Interviewer: What is the target?

Designer: It is an N-acetyltransferase domain-containing protein from Pseudomonadota, possibly just one domain of it. The site is a largely helical surface with adjoining loops.

Interviewer: Here is the target sequence: MPTELQFVWSGLDGLAPRDLYAMLKLRVDTFVVEQNCPYPELDGKDQDALHLRVLEDGELAAYLRVLPPVDDGPAQIGRVIVAPSHRGRKVGEKIMHEAIAHCRAHFPDRDIALSAQSHLKAFYGAFGFAPVSEEYVEDGIPHIDMRLAA

And here is the starting design, an 85-residue minibinder: QKKYIPYSNFDFKKDFNFTEEQKEVLKEVYRDFKDAGNKAREKNGKKPLSDKEFDDLLNQQAAEQPKTLFDYAFLFAAGANAALQ

Modelled complex:
Amino acid sequence: MPTELQFVWSGLDGLAPRDLYAMLKLRVDTFVVEQNCPYPELDGKDQDALHLRVLEDGELAAYLRVLPPVDDGPAQIGRVIVAPSHRGRKVGEKIMHEAIAHCRAHFPDRDIALSAQSHLKAFYGAFGFAPVSEEYVEDGIPHIDMRLAA
Amino acid sequence: QKKYIPYSNFDFKKDFNFTEEQKEVLKEVYRDFKDAGNKAREKNGKKPLSDKEFDDLLNQQAAEQPKTLFDYAFLFAAGANAALQ
Repeated sequence: MPTELQFVWSGLDGLAPRDLYAMLKLRVDTFVVEQNCPYPELDGKDQDALHLRVLEDGELAAYLRVLPPVDDGPAQIGRVIVAPSHRGRKVGEKIMHEAIAHCRAHFPDRDIALSAQSHLKAFYGAFGFAPVSEEYVEDGIPHIDMRLAA
Repeated sequence: QKKYIPYSNFDFKKDFNFTEEQKEVLKEVYRDFKDAGNKAREKNGKKPLSDKEFDDLLNQQAAEQPKTLFDYAFLFAAGANAALQ
């Protein structure tokens, strides 16, 4: 039986009710419950974002959000999650490669930016992201801004 | 002036044109995000919130009465986040 990962891009208006629920549940379970991260999950940017879901047999395996470039700015990747049931299977690498390829195709000549938790610096570095800020603490969690050059 | 809404016992039938599937999703979303918020609270040594207490938080989070499925789902997620804080 094939266990191929399916990569699905959509805006919010393309999400059926159960898909919206699955996406929000993964975000809350990860950032609020698991990481105890007090980020405002609802920052008002989801309406204008591109949402990438990774599905395996219809189950949500991973997620991230891409904010399209504004003015001269970069595309921004955020809310990167691998579901607990799919960790240790390189799904995080696969969703990142897909997101980078998508940004390259749709936003050519634009940098890609993200705000990484500092302990993930090496993970994002493996894709070519480089630090562009000093480490800073946001709501008790160390972060560093990183960029992948166009 | 915004009215208080008892989201734990909200009757979507009267005020909205939601499908039955949408109503069931919203009930599931409410329950699961209240539970998520309470899991986070317990990890931090805090008492779980009652339905009334969670509804109070949701009413504090909502600047306006939610209108769409998206509005409700995101409000309930915001409630889970607020319960941690």

How do they meet?

Designer: The binder lays its first and third helices against a stretch of the target running roughly from L12 to Q47. Every structure and binding outcome we discuss is computed rather than measured.

Interviewer: Is K27R/F70K predicted to impair binding?

Designer: No, predicted binding improves greatly, and this variant becomes the running best. In the binder's third helix, F70 rests against target L12 and Q47. K70 instead hydrogen-bonds to the backbone of target L12, D13 and L15 and lies against L20. Lysine plausibly suits this spot because its amine can reach backbone carbonyls. Binder position 27, in the first helix, makes no steady contact before or after, though its effect isn't separated from that of K70.

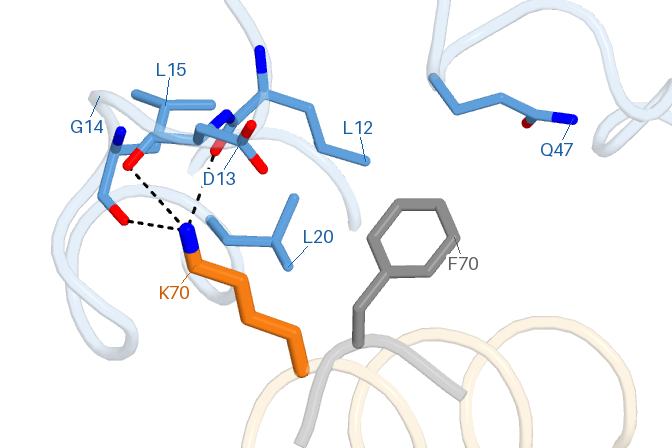
F70K beside target L12, D13, L15, L20 and Q47, with the old side chain gray, the new one orange and target residues blue. Throughout, dashed lines are the polar contacts of just the one model drawn; the text counts only contacts that most of the models share.

Interviewer: Is the F74L/A77V variant predicted to be the better binder?

Designer: No, it is predicted to be far worse. In the third helix, binder F74 spans target L12, L20, L24, L42 and D46, whereas leucine reaches only L24 and L42. Binder V77 adds target V28, E41 and L42 to alanine's contact with L24, but that apparently cannot make up for the missing ring.

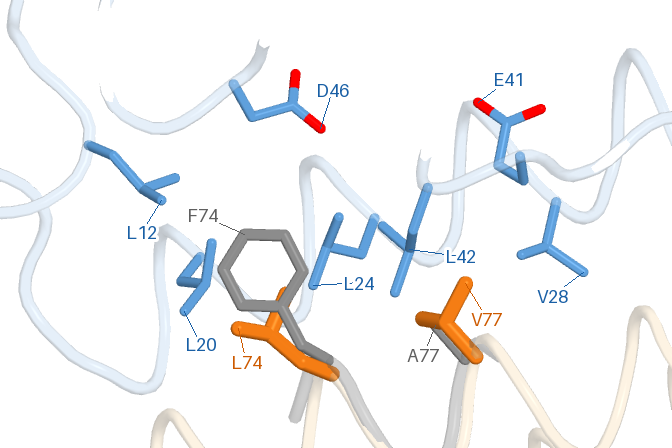
F74L/A77V among target L12, L20, L24, V28, E41, L42 and D46.

Interviewer: Would you keep V25L/A80I or drop it?

Designer: Drop it; predicted binding suffers badly. In the first helix, binder L25 extends valine's contact with target R18 to P17 and Y21. In the third, binder I80 settles against target V28, which alanine only grazes. However, binder F33 loses target V28 and binder N81 loses target V32, so the added bulk may disturb the neighbouring fit.

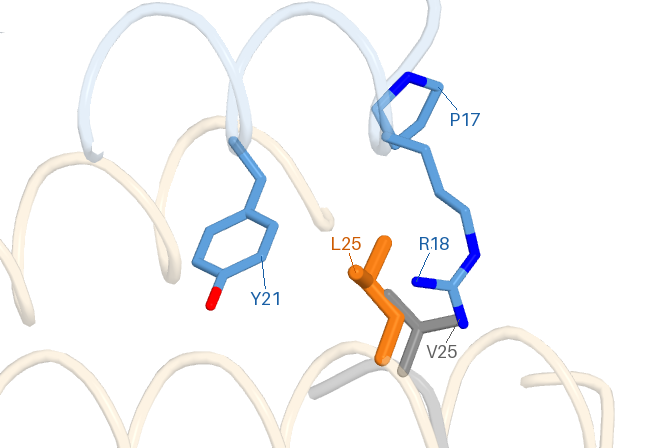
V25L beside target P17, R18 and Y21.

Interviewer: Does A40R/F74E strengthen predicted binding?

Designer: No, modelled binding gets much weaker, and the binder has no reliable placement. In the running best, first-helix A40 touches target V33, and binder F74 sits among target leucines. Burying glutamate there, near target D46, is probably costly, though the arginine may contribute.

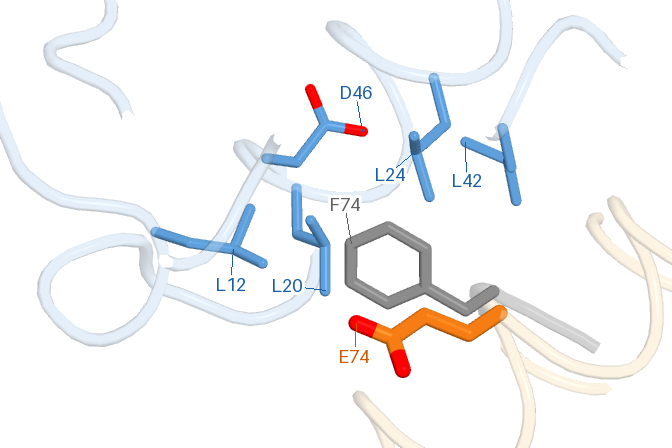
F74E with target L12, L20, L24, L42 and D46.

Interviewer: Where does A36V/L84N stand relative to the running best?

Designer: Far behind in the predictions. In the first helix, binder A36 only brushes the target, while valine meets target K25 and D29. At the end of the third, L84N trades packing against target V32 and N36 for a hydrogen bond to N36. The lost nonpolar contact may matter, but either replacement could be responsible.

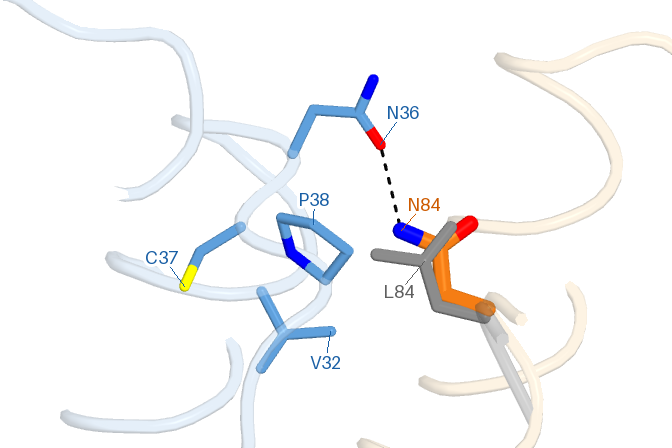
L84N near target V32, N36, C37 and P38.

Interviewer: Is E21F/K43I expected to impair binding?

Designer: Yes, predicted binding is severely impaired. Both positions lie in the first helix. Binder K43 hydrogen-bonds to the backbone of target V33 and E34, which an isoleucine side chain cannot do; it merely skims V33. Binder E21 has no steady contact and F21 hardly reaches target R18, so there seems to be little compensation.

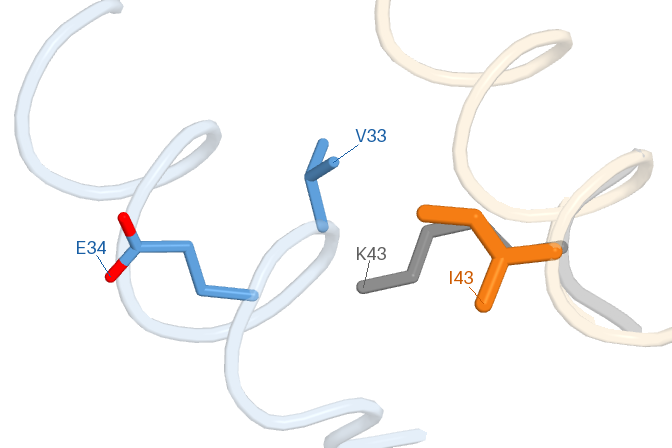
K43I beside target V33 and E34.

Interviewer: Is E21M/A80I predicted to make a better binder?

Designer: No, it is predicted to be much worse, with no dependable pose from which to read contacts. Beforehand, binder E21 has no steady partner, and A80 lightly touches target V28 and V32. Both variants containing I80 fare badly, which suggests limited room, although neither isolates it.

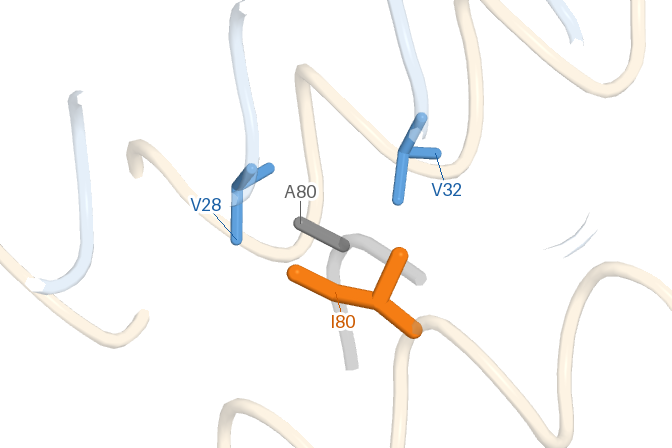
A80I near target V28 and V32.

Interviewer: Would you keep F33E/L69W?

Designer: I would drop it; computed binding falls sharply, and the binder's position becomes uncertain. First-helix F33 normally lies against target L24, K25 and V28, and third-helix L69 against target P17. Glutamate probably suits that largely nonpolar patch poorly, and tryptophan may be too bulky beside the proline.

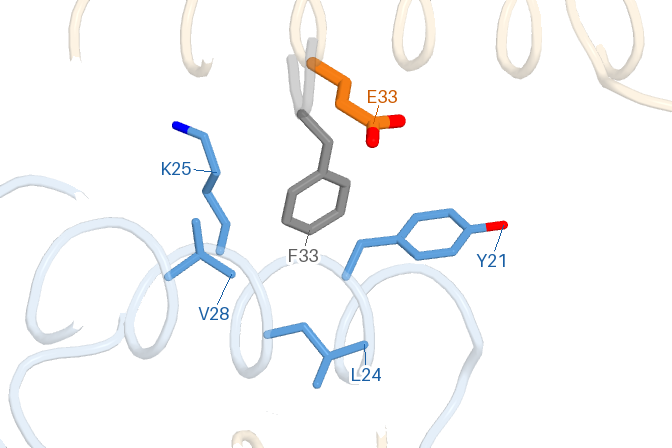
F33E, laid onto the earlier design's pose, with target Y21, L24, K25 and V28.

Interviewer: Does F33Y/A73K strengthen binding in the model?

Designer: No, predicted binding is far weaker, and no convincing pose emerges. Tyrosine adds a hydroxyl to the ring that meets target L24 and V28. Lysine brings a charge to where binder A73, in the third helix, touches target L20. Either polar group could be costly to bury.

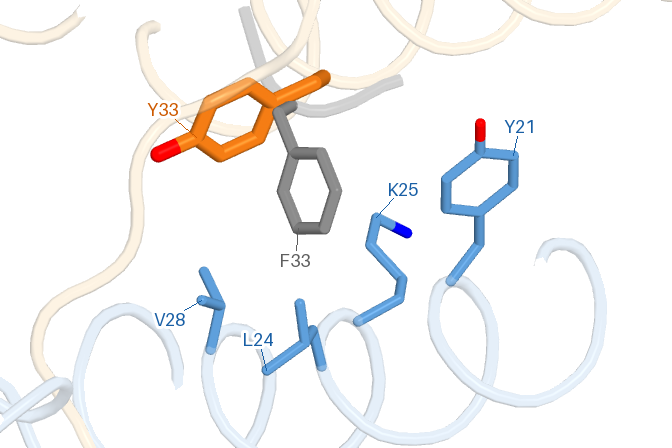
F33Y, laid onto the earlier design's pose, with target Y21, L24, K25 and V28.

Interviewer: How does A40W/K70F compare with the running best?

Designer: It is predicted to trail far behind, without a trustworthy pose. Phenylalanine cannot make the hydrogen bonds from binder K70 to the backbone of target L12, D13 and L15. Tryptophan may also crowd target V33, where binder A40 fits closely. The earlier A40R variant lost its pose too, consistent with a need for something small there.

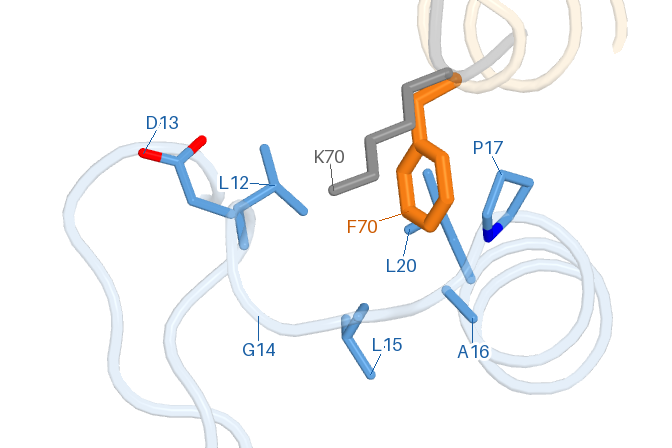
K70F, laid onto the earlier design's pose, with target L12 through P17 and L20.

Interviewer: Does L69I/F74I impair predicted binding?

Designer: Yes, it is heavily impaired in the model. Binder I69 preserves leucine's contact with target P17. Binder I74 retains only target L20, giving up L12, L24, L42 and D46. A short, branched side chain apparently cannot cover the surface that the ring does.

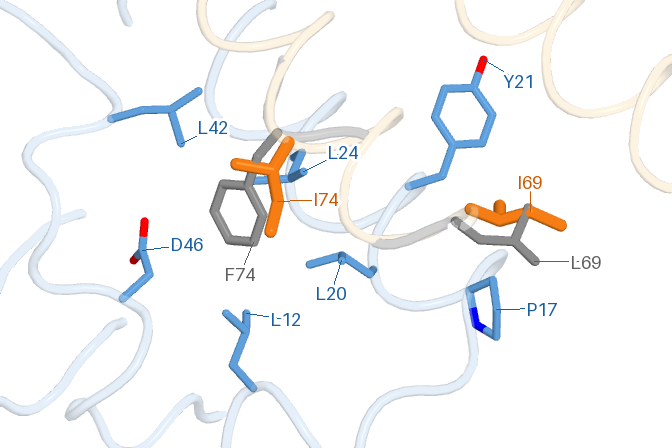
L69I/F74I with target L12, P17, L20, L24, L42 and D46.

Interviewer: Is K43H/K70A predicted to bind better?

Designer: No, it is predicted to bind far worse. Binder H43 only grazes target V33, and binder A70 scarcely reaches target L20. The lysines' hydrogen bonds to the target backbone vanish at both ends of the site, with almost no packing in exchange, which probably explains the decline.

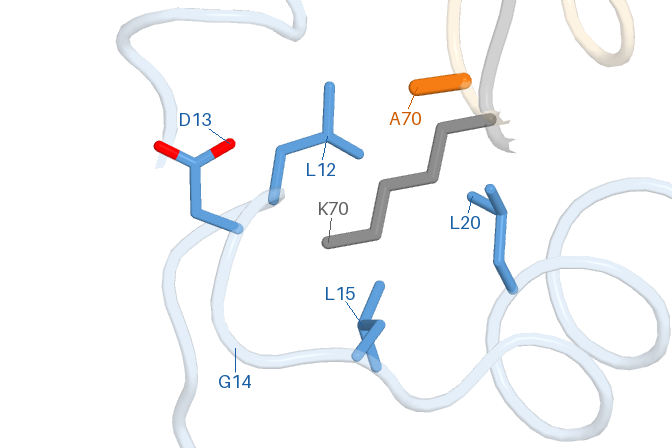
K70A beside target L12, D13, L15 and L20.

Interviewer: Would you keep Q22D/A73L or drop it?

Designer: Keep it; predicted binding improves, making this the running best. Binder A73 touches only target L20, while leucine reaches P17, L20 and Y21, plausibly filling spare nonpolar space. In the first helix, binder D32 also gains a salt bridge to target K25. Position 22 in that helix has no steady contact either way, so L73 is the likelier contributor, though it isn't tested alone.

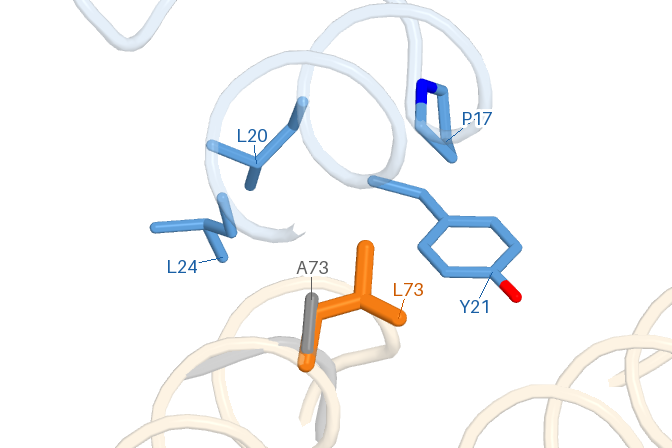
A73L among target P17, L20, Y21 and L24.

Interviewer: Is F33W/L73R expected to strengthen binding?

Designer: No, computed binding weakens greatly, and the pose is unresolved. Binder F33 and L73 both lie against target Y21 and nearby leucines. Tryptophan may overfill the first position, while arginine would bring a charge into the nonpolar surroundings of the second.

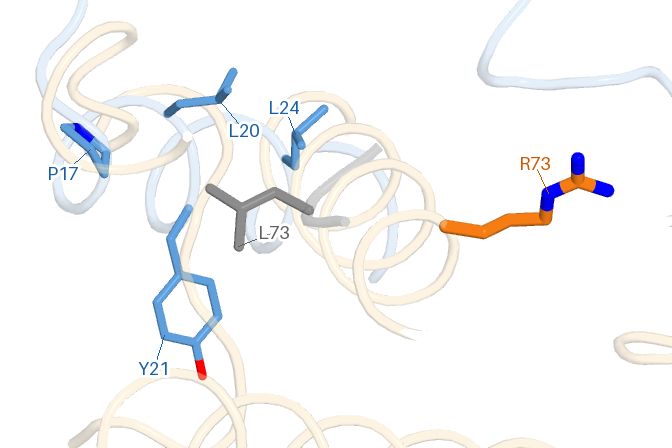
L73R, laid onto the earlier design's pose, with target P17, L20, Y21 and L24.

Interviewer: Where does D32E/F74L stand against the running best?

Designer: Behind it in predicted binding. Binder E32 still touches target Y21, but loses aspartate's hydrogen bond to it and the salt bridge to target K25, suggesting that length matters as well as charge. Of the ring's contacts, binder L74 keeps only target L24. Both losses may count.

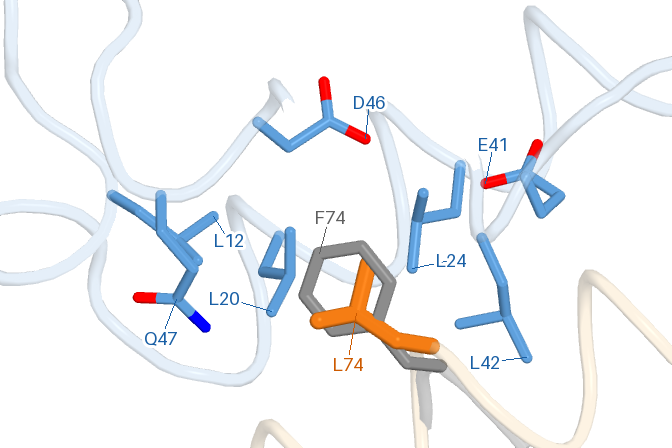
F74L with target L12, L20, L24, L42 and D46.

Interviewer: Is V29A/L69P predicted to impair binding?

Designer: No, predicted binding improves, and this becomes the running best. First-helix A29 keeps valine's contact with target Y21, and binder P69 keeps leucine's with target P17. Binder V25 and E28 now meet target Y21 too, although binder K70 loses its bond to target D13. Alanine may let the helix settle closer, and proline is often tolerated near the start of a helix, but their effects aren't separated.

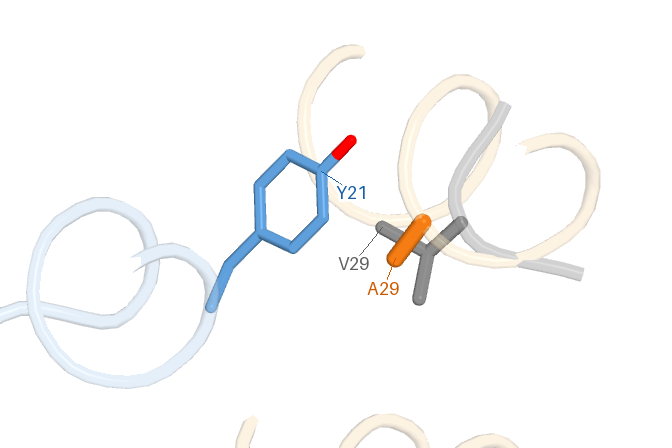
V29A beside target Y21.

Interviewer: Is K70F/L84A predicted to be the better binder?

Designer: No, it is predicted to be comparable, so the running best stays. Binder F70 exchanges lysine's backbone hydrogen bonds for packing across target L12, L15, A16, P17 and L20. Binder A84 just brushes target V32, where leucine also covers N36, C37 and P38. The ring's broad contact may offset those losses; in this setting, neither K70 nor L84 appears indispensable.

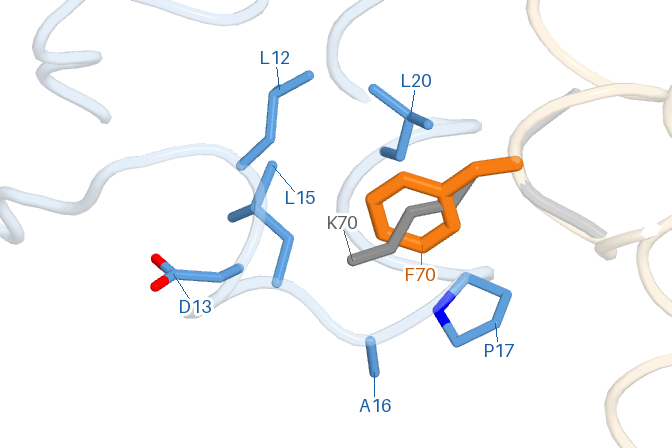
K70F with target L12, L15, A16, P17 and L20.

Interviewer: Would you keep or drop D32P/L73K?

Designer: Drop it; predicted binding deteriorates sharply, leaving no reliable pose. Proline removes the binder carboxylate that engages target Y21 and K25, and may kink the first helix. Lysine puts a charge where binder L73 meets target P17, L20 and Y21. Every variant with a positive charge at binder position 73 fares badly, though always alongside another replacement.

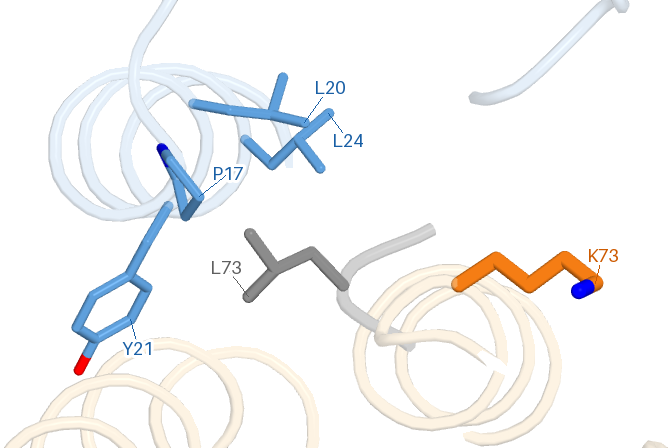
L73K, laid onto the earlier design's pose, with target P17, L20, Y21 and L24.

Interviewer: Which design comes out best overall?

Designer: The one carrying Q22D/K27R/V29A/L69P/F70K/A73L. It is predicted to bind far better than the start, with a confidently modelled interface. Its sequence is: QKKYIPYSNFDFKKDFNFTEEDKEVLREAYRDFKDAGNKAREKNGKKPLSDKEFDDLLNQQAAEQPKTPKDYLFLFAAGANAALQ

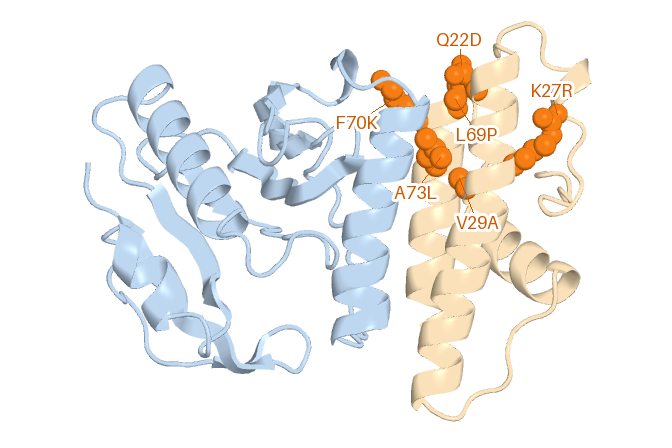
The whole final complex, with the target pale blue, the binder pale orange and the side chains that differ from the start as orange spheres.

Interviewer: What does this target want from a binder?

Designer: The predictions favor a closely fitted nonpolar centre, with binder F33, L73 and F74 covering the surface around target L20, Y21 and L24. That means phenylalanine at binder positions 33 and 74, leucine at 73, and compact neighbours such as A29 and P69.

Around that centre, they favor polar side chains of suitable reach: binder D32 for target Y21 and K25, and binder K43, K70 and N81 for the target backbone. Phenylalanine can also serve at binder position 70 in some settings.

Because the replacements come in pairs, advice on single positions is an inference. Still, the predictions argue against charges at binder positions 33, 73 and 74, a larger ring at 33, a smaller aliphatic side chain at 74, extra bulk at 40 or 80, and giving up the hydrogen bonds at 32 or 43.